The target was a translation elongation factor-like protein.

Target sequence: MSEEIIGVVKTYFSKVGVAALEVTHGKISLGNTLKIKGHTTHFEMTVGSMQKDKQAILEAEIGDVIGIKVPERVRENDTVIKVTP

Starting nanobody, numbered sequentially along the chain: EVQLVESGGGLVQPGGSLRLSCAASGGTFSNLILGWFRQAPGKEREFVAAILPSNGKTAYADSVKGRFTISADNSKNTAYLQMNSLKPEDTAVYYCAKIGASFFDDWGQGTLVTVSS

Backbone model:
Amino acid sequence: MSEEIIGVVKTYFSKVGVAALEVTHGKISLGNTLKIKGHTTHFEMTVGSMQKDKQAILEAEIGDVIGIKVPERVRENDTVIKVTP
Amino acid sequence: EVQLVESGGGLVQPGGSLRLSCAASGGTFSNLILGWFRQAPGKEREFVAAILPSNGKTAYADSVKGRFTISADNSKNTAYLQMNSLKPEDTAVYYCAKIGASFFDDWGQGTLVTVSS
């Protein structure tokens, strides 16, 4: 397995359980495994859906700000890590 | 309001192949991201593969890359999941769903795939 920092959490929408995150390196696709880590945050997830500009997308690239459904609360500036088997 | 019907499940030996179908009706197929999800007994539902039929772009869970292929036939409003090199851990109920803005839209009823050794 390898781990690559690919982004950062920008905000969290608690009513819908959605994190907005910015891709700062690499790419994120549906089906990727992410770790989200911060002072109060530590979990893994599989990306099952992504949005950009309120439209569902399959892949996000450097510079995109996207929404993803997350299983737990995240905080601004939490690190987003892509885990590759 | 798009309705989805899965088919093609069954019993297969390890190393075998199976093709699942997801037929859409009642709405526009090509502008939806269609996804396959699966749920094994006692486990949470997990993402398998997705396709955007309008341009054919696909995505796969790491656990199935190289073994599963998702495709679409827009003339039949149908997406397909070709499953090769099947393993016992692929045993699950497979669901087709549209992946939309609400993150949890229209699930089908599921089709059982059993890989038995």

All structures and outcomes here were predicted by computation, and none was measured in the lab.

## Variant 1: positions 52 and 57

With Leu52→Ile and Lys57→Thr in the binder's CDR2, predicted affinity fell. Leu52 had only grazed target Leu58, while Lys57 had rested against it and formed a salt bridge with target Glu59. Threonine is short and uncharged, so losing that bridge was a plausible cost, but the variant could not be placed reliably on the target. The starting design remained the running best.

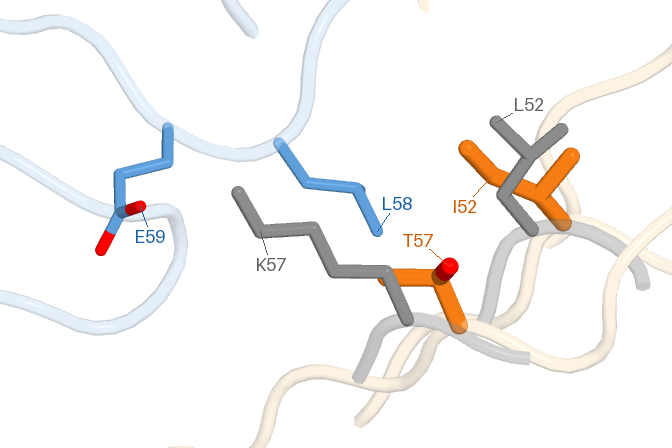
Lys57→Thr and Leu52→Ile near target Leu58 and Glu59, with old side chains gray, new ones orange and target residues blue. Each close-up shows one of several predicted models, with close polar atoms joined by dashes; some don't hold up in repeat predictions, and the text doesn't count them.

## Variant 2: positions 51 and 52

Ile51→Val and Leu52→Phe lowered predicted affinity. Binder Ile51 had made no lasting contact, and Leu52 had only brushed target Leu58. A phenyl ring may have been too bulky there, but the modelled complex was too uncertain to tell.

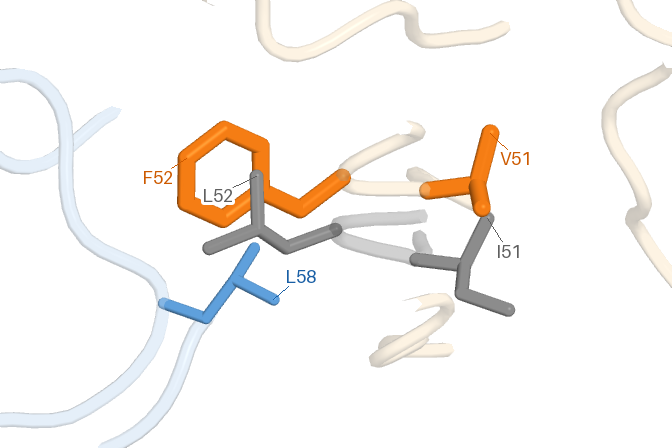
Leu52→Phe and Ile51→Val, shown with target Leu58.

## Variant 3: positions 33 and 103

Ile33→Met in CDR1 and Phe103→Tyr in CDR3 left predicted affinity about level. Methionine covered target Ala56, Ile57 and Leu58, as isoleucine had. Tyrosine kept the ring's contacts with target Val18, Ser49, Gln51 and Lys69, lost Ile68 and added a hydrogen bond to Gln51, perhaps an even trade. Neither substitution was kept.

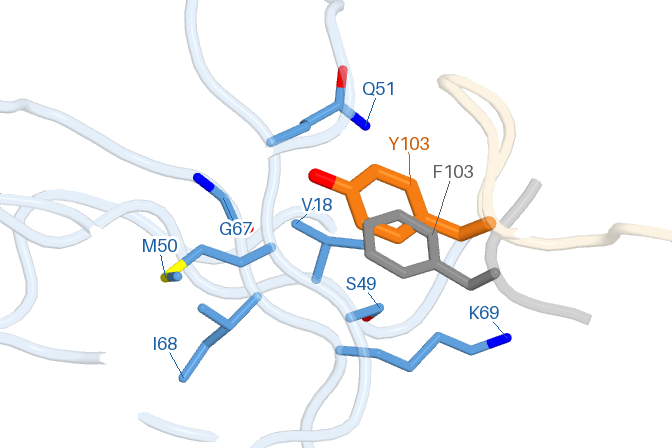
Phe103→Tyr among target Val18, Ser49, Gln51, Ile68 and Lys69.

## Variant 4: positions 33 and 51

After Ile33→Leu and Ile51→Asp, predicted affinity fell. No dependable binding geometry emerged. Leucine was a mild change against target Ala56 to Leu58, whereas position 51 usually faces a nanobody's core, so a charge there may have unsettled CDR2.

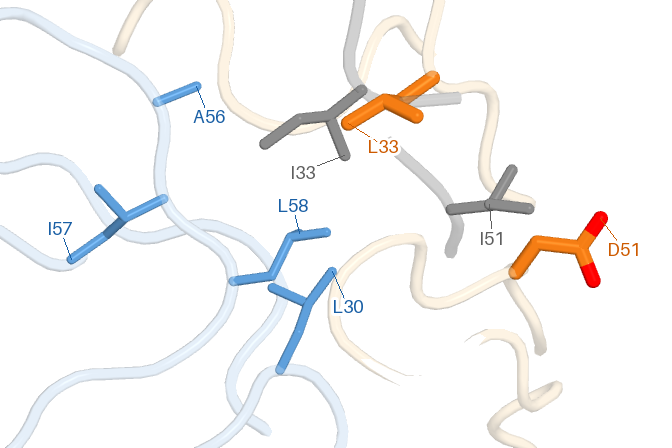
Ile33→Leu and Ile51→Asp with target Leu30, Ala56, Ile57 and Leu58.

## Variant 5: positions 59 and 99

Pairing Ala59→Leu with Ile99→Ala brought predicted affinity down. Binder Ala59 had sat against target Leu30, and Ile99 against target Ser49. One substitution may have crowded the interface while the other left a gap, though the new contacts could not be established.

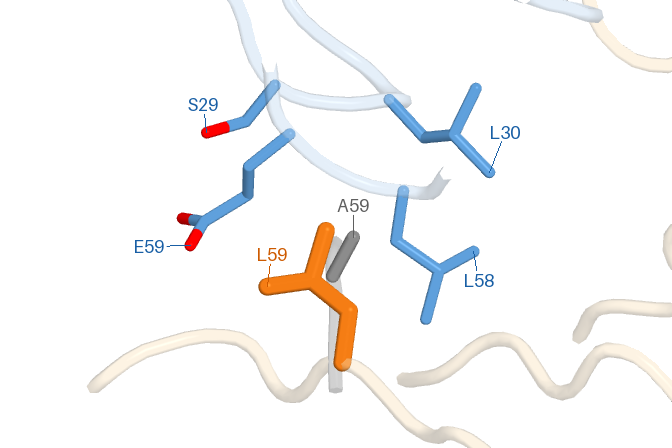
Ala59→Leu beside target Ser29, Leu30, Leu58 and Glu59.

## Variant 6: positions 28 and 57

Thr28→Ile and Lys57→Arg made little difference to predicted affinity. Binder position 28 had no persistent contact with either side chain. Arginine gave up lysine's packing against target Leu58 but preserved the salt bridge with Glu59, suggesting that either positive residue could serve. The running best was unchanged.

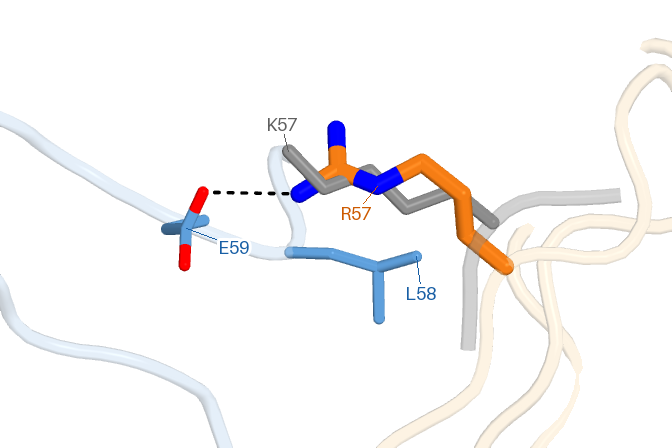
Lys57→Arg next to target Leu58 and Glu59.

## Variant 7: positions 50 and 57

With Ala50→Arg and Lys57→Trp, predicted affinity dropped. Binder Ala50 had lightly touched target Leu30 and Leu58, an unpromising neighbourhood for a long, charged side chain, and tryptophan could not replace the salt bridge to target Glu59. Either might explain why the model found no convincing fit.

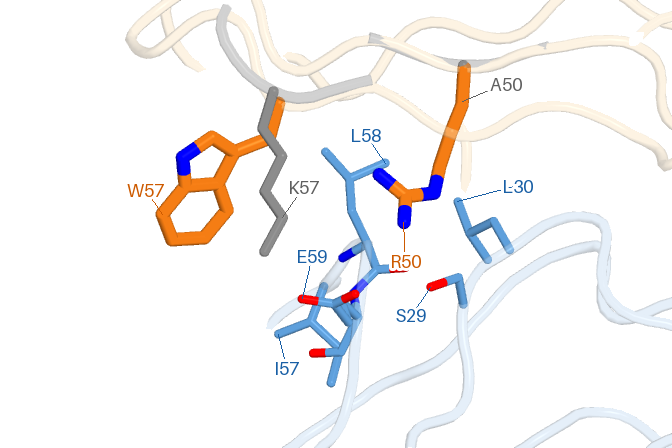
Lys57→Trp and Ala50→Arg near target Leu30, Leu58 and Glu59, with the variant laid onto the earlier design's pose.

## Variant 8: positions 57 and 103

Lys57→Glu and Phe103→Leu produced a fall in predicted affinity. The variant's placement was uncertain. In the old arrangement, glutamate would have faced the like charge of target Glu59, and leucine would have offered less surface than the ring to the patch around target Val18 and Ile68.

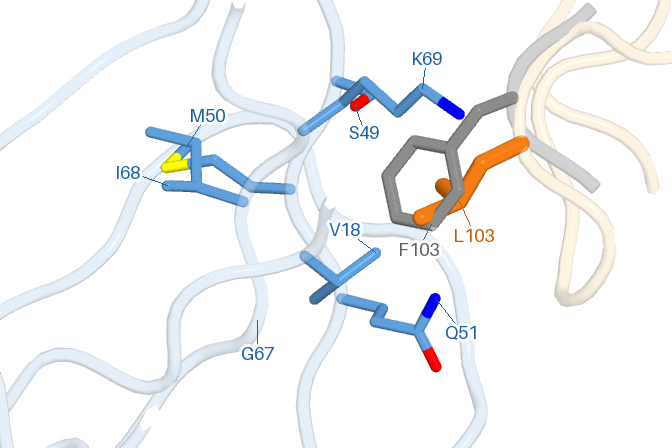
Phe103→Leu with target Val18, Ser49, Gln51, Ile68 and Lys69.

## Variant 9: positions 33 and 99

Under Ile33→Leu and Ile99→Leu, predicted affinity held roughly steady. Binder Leu33 still lay across target Ala56 to Leu58. Leu99 exchanged packing against target Ser49 for glancing contacts with Leu30, Gly48 and Ala56, while binder Gly100 gained a backbone hydrogen bond to target Gln51. These shifts may have cancelled, and the pair was not retained.

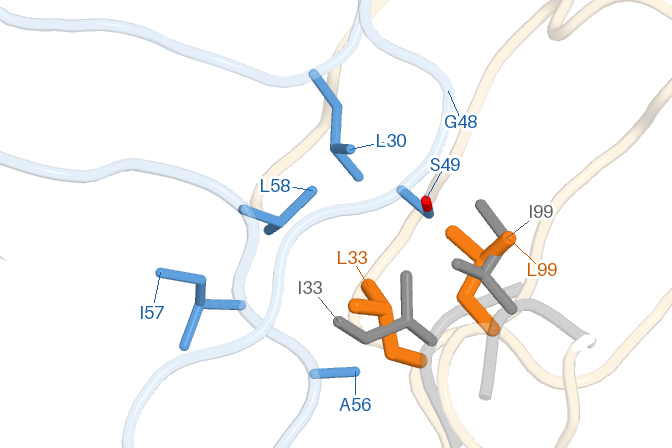
Ile33→Leu and Ile99→Leu with target Leu30, Gly48, Ser49 and Ala56 to Leu58.

## Variant 10: positions 57 and 103

When Lys57→Val was combined with Phe103→Gln, predicted affinity fell. Valine could not form a salt bridge with target Glu59, and flexible, polar glutamine was probably a poor stand-in for a ring against target Val18 and Ile68. There was no trustworthy complex in which to check either idea.

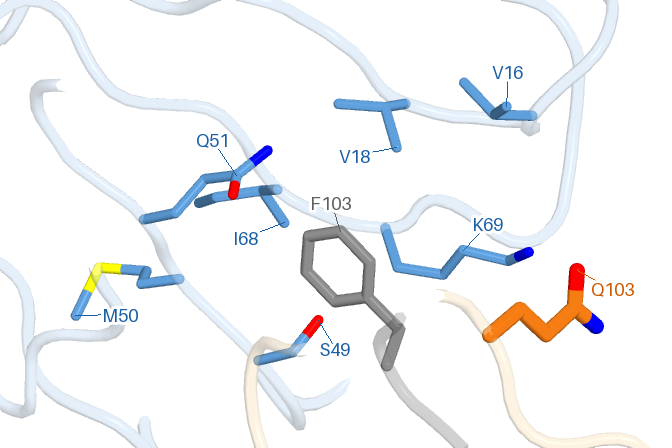
Phe103→Gln near target Val16, Val18, Ser49, Gln51, Ile68 and Lys69.

## Variant 11: positions 51 and 103

Ile51→Val with Phe103→Tyr left predicted affinity essentially unchanged. Valine, like isoleucine, did not engage the target. Tyrosine again hydrogen-bonded to target Gln51 and kept Val18 and Lys69, but lost Ser49 and Ile68. Neither substitution was adopted, though valine's tolerance here pointed to Leu52→Phe as the likelier problem in variant 2.

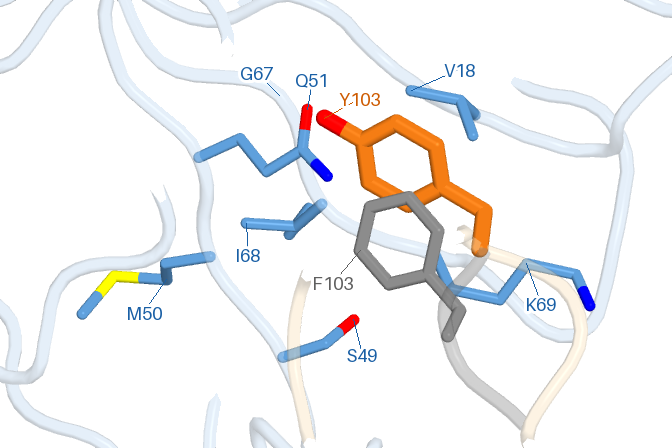
Phe103→Tyr beside target Val18, Ser49, Gln51, Ile68 and Lys69.

## Variant 12: positions 33 and 101

With Ile33→Leu and Ala101→Ser, predicted affinity rose. Leucine kept the packing against target Ala56 to Leu58, and serine kept the backbone hydrogen bond to target Gln51. Elsewhere, binder Ala59 reached target Leu58, while binder Phe103 lost target Ser49, Gln51 and Ile68. These contacts did not readily explain the gain. Both substitutions passed into the new running best.

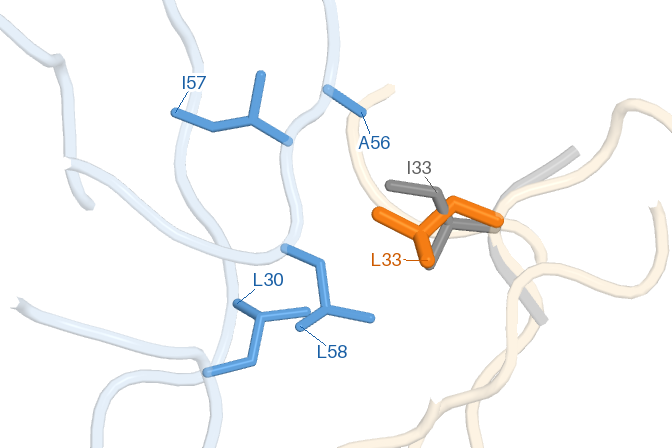
Ile33→Leu with target Leu30, Ala56, Ile57 and Leu58.

## Variant 13: positions 59 and 102

Ala59→Ile and Ser102→Asn sent predicted affinity sharply down. Binder Ala59 had fitted against target Leu30 and Leu58, whereas Ser102 had only skimmed target Gln51. The new interface was unresolved, but as with leucine in variant 5, a larger residue at 59 may have lacked room.

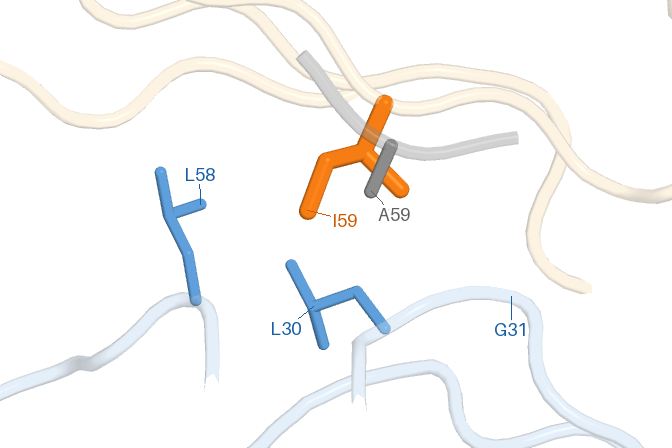
Ala59→Ile near target Leu30, Gly31 and Leu58.

## Variant 14: positions 50 and 101

After Ala50→Glu and Ser101→Asp, predicted affinity fell steeply. Binder Ala50 had been at the edge of target Leu30, and Ser101 had bonded through its backbone to target Gln51. Glutamate, like arginine earlier, probably brought unwelcome bulk and charge to a hydrophobic spot. Aspartate could also have disturbed CDR3, and no reliable arrangement was found.

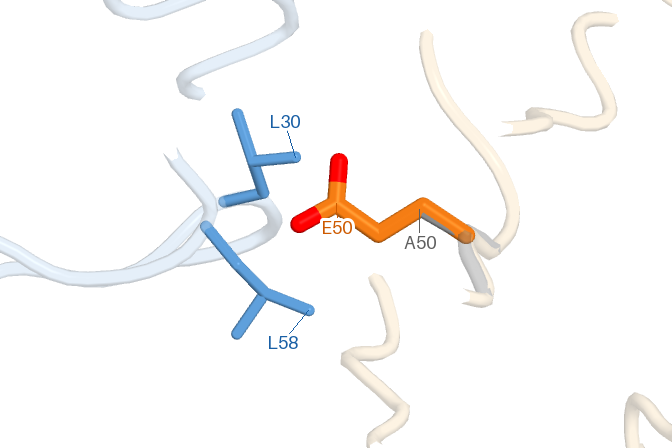
Ala50→Glu near target Leu30 and Leu58, with the variant laid onto the earlier design's pose.

## Variant 15: positions 33 and 102

Leu33→Ala and Ser102→Thr gave a large fall in predicted affinity. Alanine was probably too short to cover target Ala56 to Leu58 as isoleucine, methionine and leucine had. With the complex poorly defined, a cost from branched threonine near target Gln51 could not be excluded.

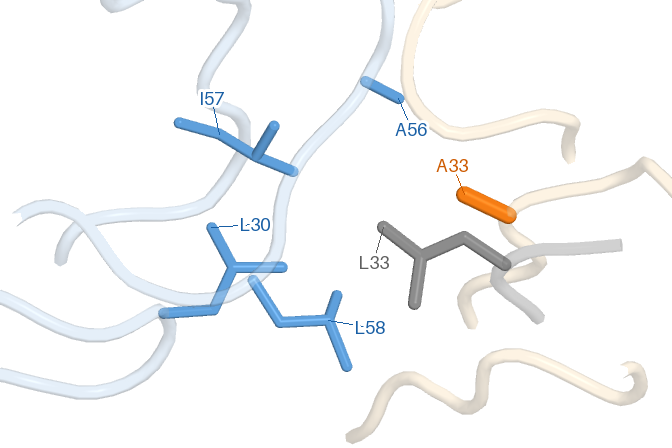
Leu33→Ala beside target Leu30, Ala56, Ile57 and Leu58.

## Variant 16: positions 99 and 103

Ile99→Tyr and Phe103→Trp raised predicted affinity. Where isoleucine had met only target Ser49, tyrosine also reached Leu30 and Ala56 and hydrogen-bonded to the Gly48 backbone. Binder Phe103 had no stable contact in the running best, but tryptophan spread across target Val18, Ser49 to Gln51 and Gly67 to Lys69. Binder Phe104 also settled against target Ser49. The larger aromatics appeared to cover these strands more fully, though their shares of the gain could not be separated. Both were carried forward.

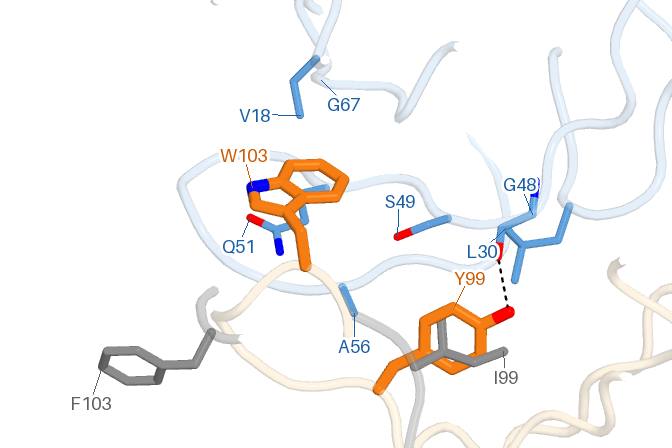
Phe103→Trp and Ile99→Tyr with target Val18, Leu30, Gly48, Ser49, Gln51, Ala56 and Gly67, the old binder laid onto the new pose.

## Variant 17: positions 32 and 102

With Leu32→Met and Ser102→Asn, predicted affinity rose sharply. Binder position 32 made no lasting contact before or after. Serine had merely brushed target Gln51, whereas Asn102 bonded to it through its backbone, lay against target Lys54 and made a backbone-to-backbone hydrogen bond with that lysine. Binder Trp103 gained a backbone bond to target Gln51 as Ser101 lost its own, and binder Phe104 left target Ser49.

Asparagine may have favored a loop shape that presented the backbone better, although Met32 could have helped indirectly. The result also made Ala59→Ile the likelier liability in variant 13. Both substitutions were kept.

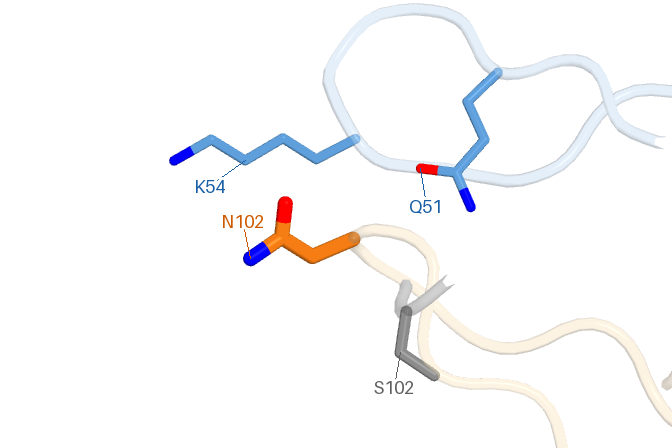
Ser102→Asn beside target Gln51 and Lys54.

## What the predictions favored

Variant 17 was the best overall, with predicted affinity far above the start. It carried Leu32→Met, Ile33→Leu, Ile99→Tyr, Ala101→Ser, Ser102→Asn and Phe103→Trp.

Final sequence: EVQLVESGGGLVQPGGSLRLSCAASGGTFSNMLLGWFRQAPGKEREFVAAILPSNGKTAYADSVKGRFTISADNSKNTAYLQMNSLKPEDTAVYYCAKYGSNWFDDWGQGTLVTVSS

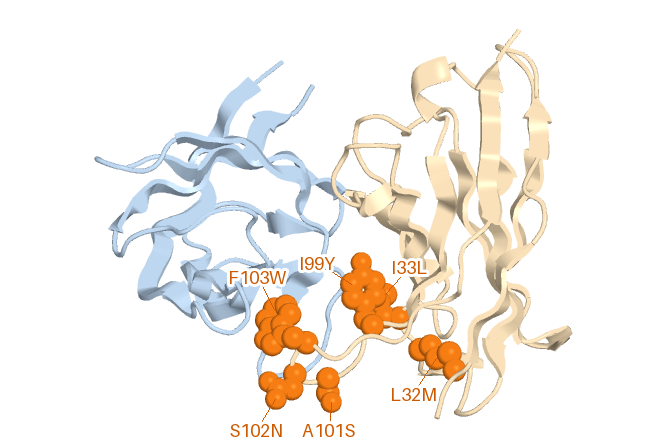
The final complex, with the target pale blue, the binder pale orange and side chains that differ from the start as orange spheres.

CDR3 carried much of this confidently modelled interface. The predictions favored large aromatics there: tyrosine at 99, combining packing with a bond to the backbone of target Gly48, and tryptophan at 103, spanning the strands around target Val18, Met50 and Ile68. They also favored a loop, here with asparagine at 102, whose backbone could bond to target Gln51 and Lys54.

Around target Leu30 and Leu58, the preference was for a sizeable aliphatic side chain at binder position 33 and small alanines at 50 and 59. The framework contributed too, though it was never varied: Phe37 and Phe47 met the surface around target Gly48, and Asp62 hydrogen-bonded to target Thr33. Lysine or arginine looked safest at 57, although the final model showed Lys57 against target Leu58 without the Glu59 salt bridge.

Because substitutions always came in pairs, the things to avoid were inferences. Predicted affinity was lower in binders with bulk or charge at 50, aspartate at 51 or 101, replacements for Leu52, a neutral or acidic residue at 57, bulk at 59, alanine at 33 or 99, or a nonaromatic residue at 103.